# Mutating a minibinder against an HU family protein

The target is an HU family DNA-binding protein from Oscillibacter, possibly a single domain of it.

Target sequence: MTKKELCKRVSELTNIPQREVELISQVMFAEIQKVLVDRDTLLIPGFGKFSTKVRHGHPFVHPTTKERIMTKDVVCACFAPSSTLKKAIRS

The starting design is a helical minibinder of 63 residues: MSEEEEREYMRRAREEANRALENGDAEEAKRIVRRVAREGPKSRRARAELVFLAMTVLLTSHQ

Computed backbone of the complex, before any changes:
């Protein structure tokens, strides 16, 4: 299912014109991105939590060149589903 | 309706829909969304919250 198909279903359920649903959704996902870029968290009750985590670098000897390097920290986007979502998926 | 009353209305609607989803009652969750669409606040903020609630219901109910 695509975002466009989801917006169509939302429009049918809410009677909000699909173009308006699409514009709202665009702003909504842009704001989620800003939260993650700022390394902030976003809790959506009944759905889940968006956050970031850091995978820390470590010492490494390159197997071919034998160079000693330090791998870099990596920031990852994370989603933790709420209990409501976990239960709904299991039913 | 004041901004505070609108916020409380939408919060209650969300709680009702979430309880329906937890019980596996996707049709009740959709009925709640339709009720809010028909009878609830119509401000720009309320419409955005309704869109989000509807997305959550549809994604959670596999419908």
């Amino acid at each position: 299912m695509t975002k466009k198909e989801l917006c169509k279903r939302v429009s049918e359920l809410t009677n909000i014109p699909q173009r308006e649903v699409e514009l709202i959704s665009q702003v909504m996902f842009a704001e989620i991105q800003k939260v993650l870029v700022d390394r902030d968290t976003l809790l959506i009750p009944g759905f889940g939590k968006f956050s970031t985590k850091v995978r820390h670098g470590h010492p490494f000897v390159h197997p071919t060149t034998k160079e000693r390097i330090m791998t870099k920290d990596v920031v990852c986007a994370c989603f933790a589903p709420s209990s409501t979502l976990k239960k709904a998926i299991r039913s | 309706m004041s901004e505070e009353e609108e916020r409380e209305y939408m919060r209650r609607a969300r709680e009702e829909a979430n309880r329906a989803l937890e019980n596996g009652d996707a049709e009740e969750a959709k009925r709640i969304v339709r009720r809010v669409a028909r009878e609830g606040p119509k401000s720009r903020r309320a419409r955005a919250e309704l869109v989000f609630l509807a997305m959550t219901v549809l994604l959670t109910s596999h419908q």

The site is largely hydrophobic. It includes the target's helical residues Leu6, Val10, Leu13, Val21, Ile24 and Met28, along with Ile44 and Phe47 in strands. The binder meets it mainly through helix 3.

All structures and binding effects here are computed, and only experiments could confirm them. Each design is compared with the parent sequence, meaning the best design so far, which stays the same unless a replacement is stated.

## 1. E22A+A54M

Binder Glu22 in helix 1 hydrogen-bonds to target Thr84, and binder Ala54 in helix 3 rests against target Val10. Is E22A+A54M positive, negative or null for affinity?

Result: Strongly negative, by prediction. No reliable binding mode emerges. Methionine may crowd a space that suits alanine, but its effect cannot be separated from the loss of the glutamate.

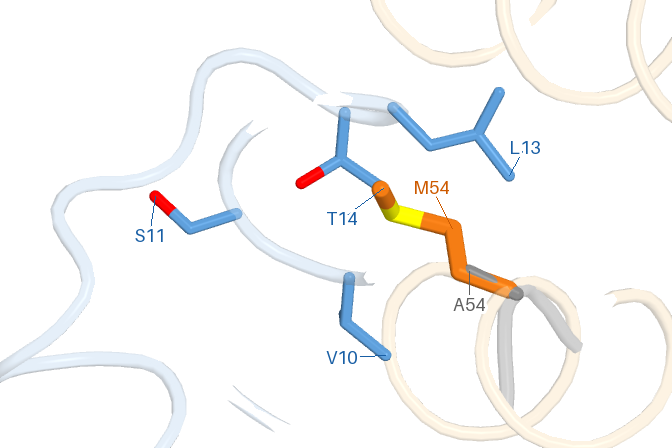
A54M overlaid on the parent's pose near target Val10 and Leu13, with the old side chain gray, the new one orange and target residues blue. Each close-up shows one of several predicted models, with close polar atoms joined by dashes; the discussion ignores those that don't recur across predictions.

## 2. L59F+Q63Y

Binder Leu59 in helix 3 contacts target Leu6 and Phe47, while the binder's terminal Gln63 grazes target Arg9. Does L59F+Q63Y leave binding intact?

Result: No, it impairs predicted binding. The binder's placement becomes uncertain, perhaps because one or both rings are too bulky.

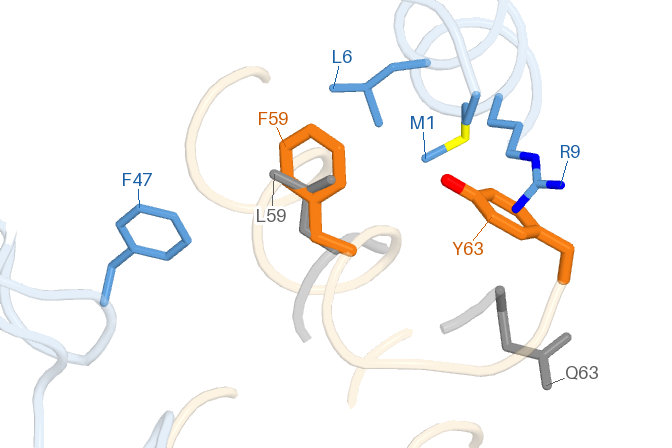
L59F+Q63Y overlaid on the parent's pose near target Leu6, Arg9 and Phe47.

## 3. A48L+F52Y

In binder helix 3, Ala48 brushes target Ile24, and Phe52 lies against target Met28 and Ile44. Claim: A48L+F52Y binds better than the parent sequence. Agree or disagree?

Result: Disagree; it is predicted to bind worse. The modelled complex is unreliable. A buried tyrosine hydroxyl or the added bulk of leucine could be responsible.

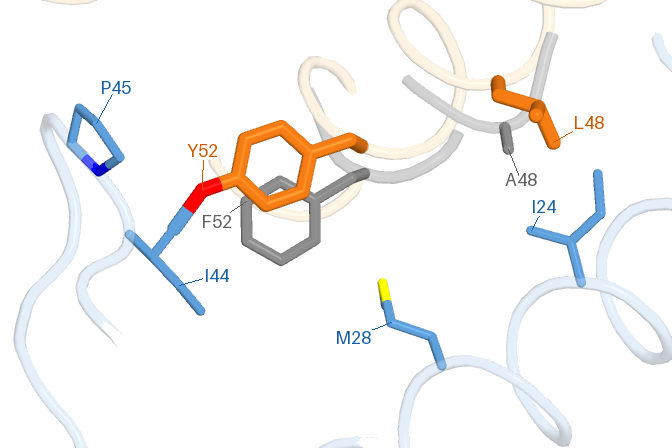
A48L+F52Y with target Ile24, Met28 and Ile44.

## 4. V51E

Binder Val51 in helix 3 nestles among target Val10, Val21 and Ile24. Would you rate V51E positive, negative or null for affinity?

Result: Negative, with a large predicted loss. The binder finds no convincing position, probably because burying a charge among hydrophobic side chains costs its favorable interactions with water.

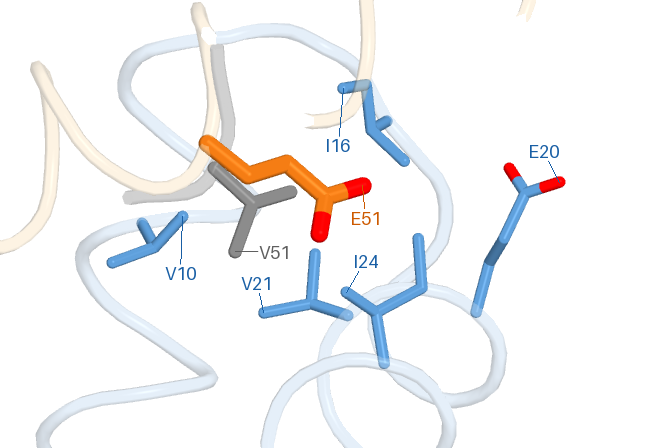
V51E with target Val10, Val21 and Ile24.

## 5. R14V

Binder Arg14 in helix 1 only skims target Pro45. Does R14V leave binding intact?

Result: Yes, predicted binding is essentially untouched. Valine makes no consistent contact with the target, suggesting that the arginine contributes little.

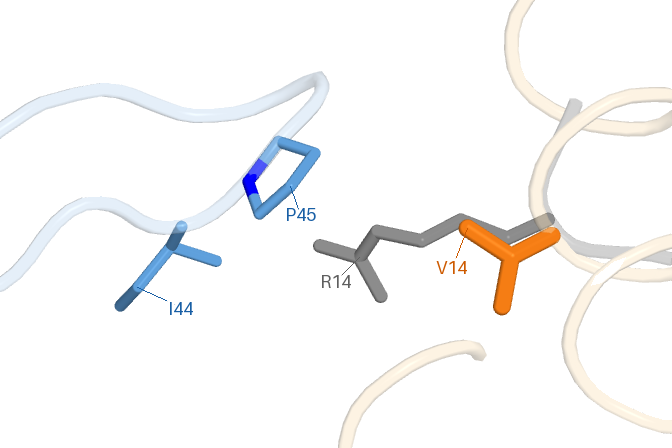
R14V with target Ile44 and Pro45.

## 6. V33R

Binder Val33 in helix 2 sits against target Leu13. Claim: V33R makes a better binder than the parent sequence. Agree or disagree?

Result: Disagree; computed binding is far worse. No dependable arrangement appears. A long, charged arginine probably suits this close hydrophobic contact poorly.

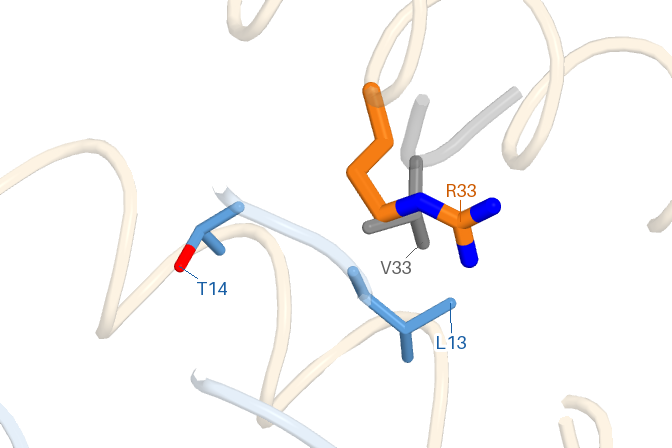
V33R with target Leu13 and Thr14.

## 7. M55F

Binder Met55 in helix 3 reaches target Leu6, Val10, Ser25 and Met28. Is M55F positive, negative or null for affinity?

Result: Null, or nearly so, by prediction. The ring keeps target Leu6, Val10 and Ser25, gains Cys7 and Val21, and loses Met28. This looks like an even exchange of hydrophobic contacts.

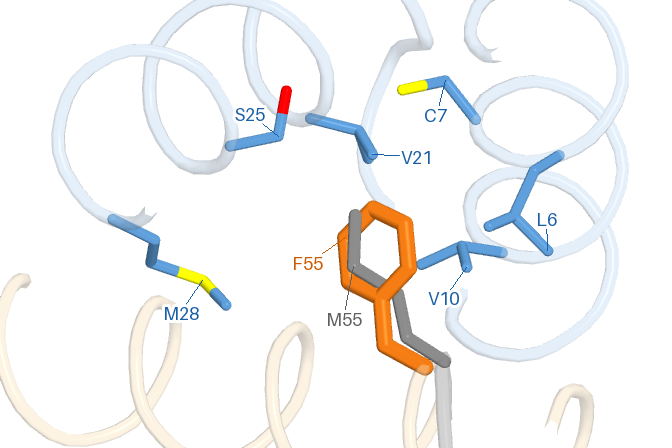
M55F with target Leu6, Cys7, Val10, Val21, Ser25 and Met28.

## 8. L50F+H62F

Binder Leu50 in helix 3 touches target Thr14, while His62 in the binder's tail has no regular partner. Does L50F+H62F leave binding intact?

Result: No, it weakens modelled binding. Binder Phe50 meets target Thr14 and Ile16, and binder Phe62 meets target Met1 and Arg9. However, binder Val51 and Ala54 lose target Val10, and binder Leu58 loses target Leu6. The new contacts at the edges may shift the helix away from central ones.

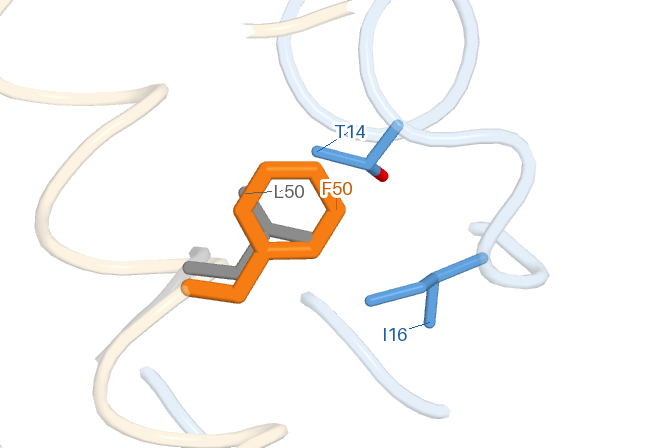
L50F with target Thr14 and Ile16.

## 9. V33F+L50K

Binder Val33 and Leu50 contact target Leu13 and Thr14, respectively. Claim: V33F+L50K improves on the parent sequence. Agree or disagree?

Result: Disagree; it is expected to bind far worse. Its position on the target is unresolved. Crowding by the ring and partial burial of lysine are both plausible causes.

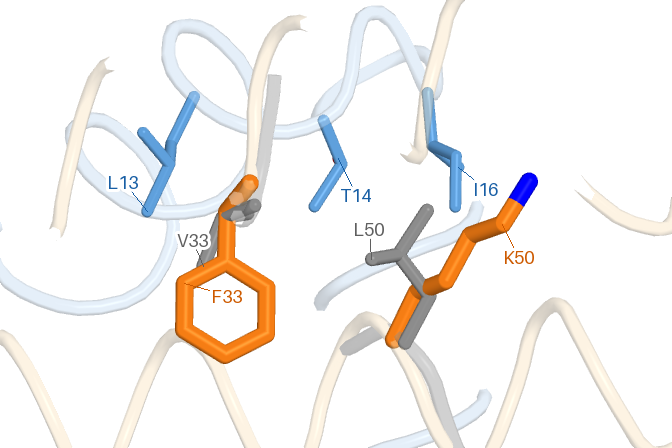
V33F+L50K with target Leu13, Thr14 and Ile16.

## 10. T56L

Binder Thr56 in helix 3 leans on target Phe47. Would you rate T56L positive, negative or null for affinity?

Result: Positive, by prediction, and this design becomes the parent sequence. Leucine keeps the contact and probably offers the aromatic ring a better hydrophobic partner than polar threonine. The gain comes even though binder Glu22 loses its hydrogen bond and contact with target Thr84.

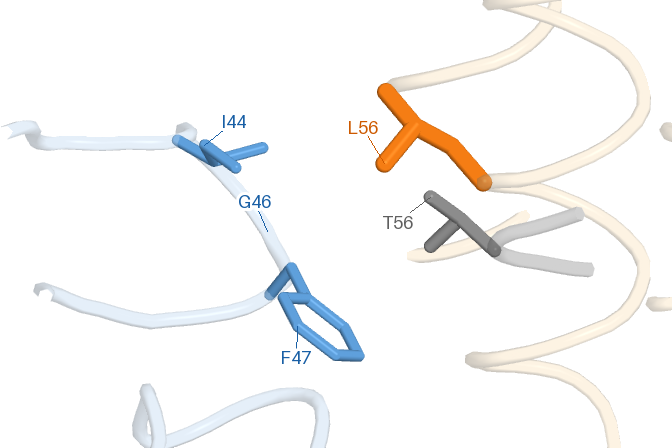
T56L with target Ile44, Gly46 and Phe47.

## 11. V51Y

Binder Val51 faces the hydrophobic patch around target Val21 and Ile24. Does V51Y leave binding intact?

Result: No, it severely impairs predicted binding. The binder cannot be placed reliably. Together with V51E, this suggests a snug pocket that tolerates larger, more polar side chains poorly.

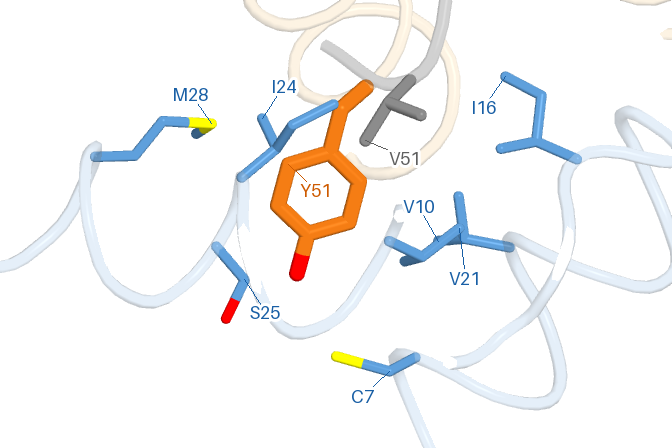
V51Y with target Val10, Ile16, Val21 and Ile24.

## 12. L50I

Binder Leu50 rests on target Thr14. Claim: L50I binds better than the parent sequence. Agree or disagree?

Result: Disagree; computed binding is about equal. Isoleucine keeps the same contact, probably because it matches leucine in size and hydrophobicity.

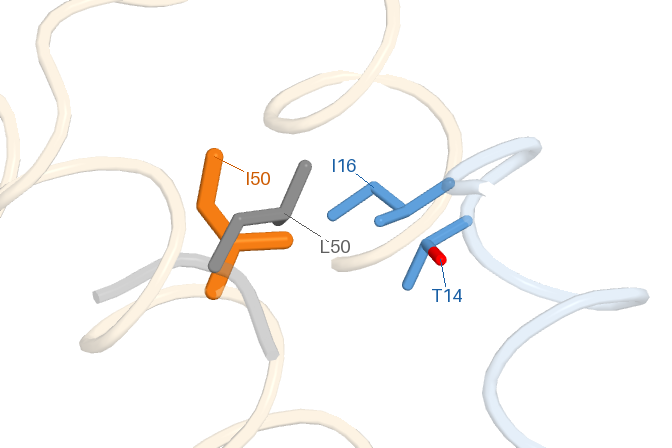
L50I with target Thr14 and Ile16.

## 13. R34M+V51K

Binder Arg34 in helix 2 lies along target Leu13, and binder Val51 sits by target Val21 and Ile24. Is R34M+V51K positive, negative or null for affinity?

Result: Strongly negative in the prediction. No trustworthy complex emerges. A cost for burying lysine would agree with V51E, although R34M may also contribute.

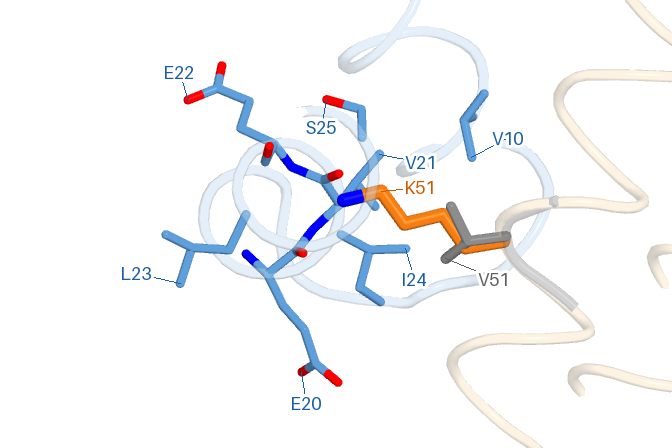
V51K overlaid on the parent's pose near target Val10, Val21 and Ile24.

## 14. K30N+L58A

Binder Lys30 in helix 2 touches target Leu13, and binder Leu58 in helix 3 spans target Arg9, Val10 and Leu13. Does K30N+L58A leave binding intact?

Result: No, predicted binding falls sharply. Binder Asn30 retains target Leu13, and binder Glu22 regains its hydrogen bond to target Thr84, but binder Ala58 only grazes target Leu6. The missing leucine contacts could explain the loss, though neither mutation is tested alone.

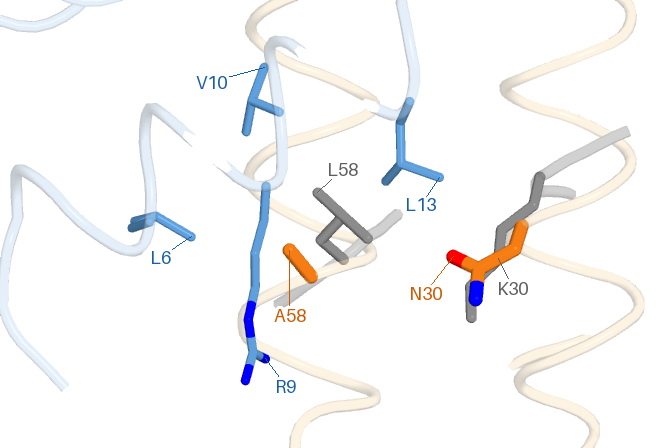
K30N+L58A with target Leu6, Arg9, Val10 and Leu13.

## 15. V33P+F52V

Binder Val33 contacts target Leu13, and binder Phe52 covers target Met28 and Ile44. Claim: V33P+F52V makes a better binder than the parent sequence. Agree or disagree?

Result: Agree, it is predicted to bind better, and both mutations carry forward. Binder Pro33 keeps target Leu13, while binder Val52 keeps only target Met28. Binder Glu22, Leu50 and Met55 gain target Thr84, Ile16 and Leu6, respectively, while binder Lys30, Val51 and Met55 lose target Leu13, Val10 and Ser25. The compact replacements may let the helices settle more favorably, but their separate roles are unknown.

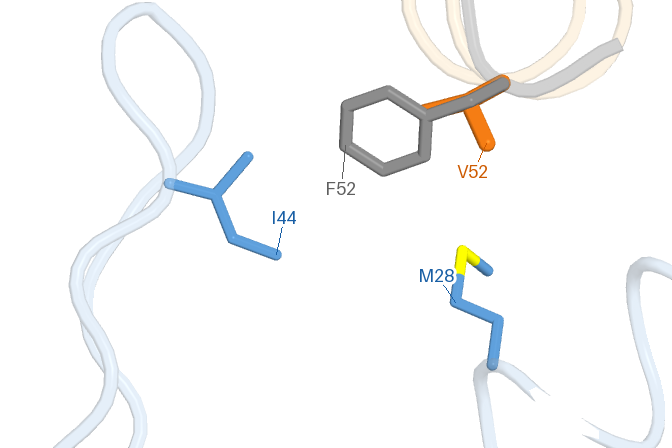
F52V with target Met28 and Ile44.

## 16. V51I+L56E

Binder Val51 now contacts target Ile16, Val21 and Ile24, and binder Leu56 contacts target Ile44 and Phe47. Would you rate V51I+L56E positive, negative or null for affinity?

Result: Negative, with a large computed loss. The binding mode becomes uncertain. Glutamate may place a charge against a hydrophobic surface, and isoleucine may overfill the valine's pocket.

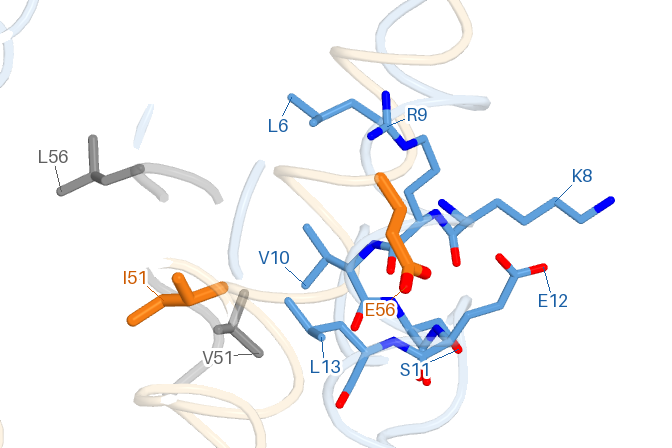
V51I+L56E overlaid on the parent's pose, with target Leu6, Arg9, Val10 and Leu13.

## 17. R14E+A37G

Binder Arg14 now has no lasting contact with the target, and binder Ala37 in helix 2 sits against target Thr14. Does R14E+A37G leave binding intact?

Result: Yes, and it improves predicted binding, so both mutations are kept. Binder Glu14 has no consistent partner, and binder Gly37 only brushes target Thr14. Binder Glu22 and Thr60 lose target Thr84 and Leu85, respectively. These contacts do not explain the gain.

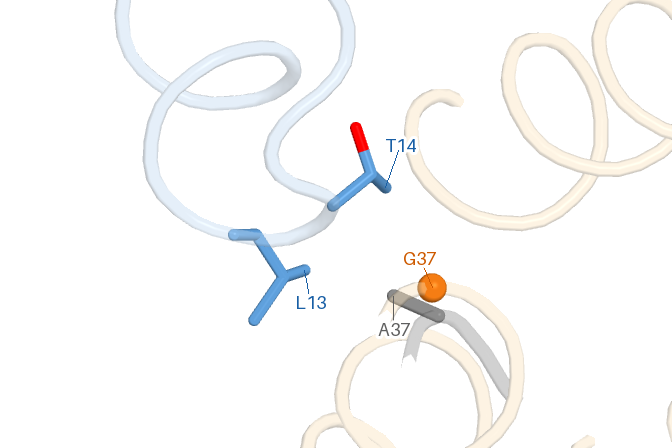
A37G with target Leu13 and Thr14.

## What does this target want from a binder?

The best design overall is design 17, which carries R14E+V33P+A37G+F52V+T56L. It is predicted to bind far better than the starting design, through a confidently modelled interface.

Final sequence: MSEEEEREYMRRAEEEANRALENGDAEEAKRIPRRVGREGPKSRRARAELVVLAMLVLLTSHQ

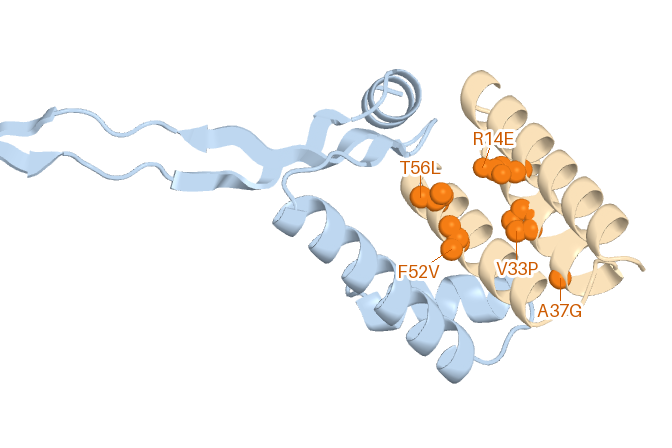
The final complex, with the target pale blue, the binder pale orange and side chains that differ from the start as orange spheres.

The predictions favor a hydrophobic face on binder helix 3. Binder Val51 fits among target Ile16, Val21 and Ile24, and binder Leu56 covers target Ile44 and Phe47. Binder Leu58 spans target Leu6, Arg9, Val10 and Leu13, while binder Leu59 bridges target Leu6 and Phe47. Binder position 55 accepts methionine or phenylalanine, and position 50 accepts leucine or isoleucine.

Compact binder Pro33 and Val52 are favored as a pair, facing target Leu13 and Met28. Binder Arg47 keeps a salt bridge to target Glu20, though its value is untested, whereas the hydrogen bond to target Thr84 appears dispensable.

The predictions argue against charge or a large ring at binder position 51, and against arginine at 33. Paired mutations suggest, less firmly, avoiding charge at binder positions 50 and 56, shortening Leu58, or adding bulk at 54 and 59. Overall, they favor nonpolar side chains sized to fit the space available.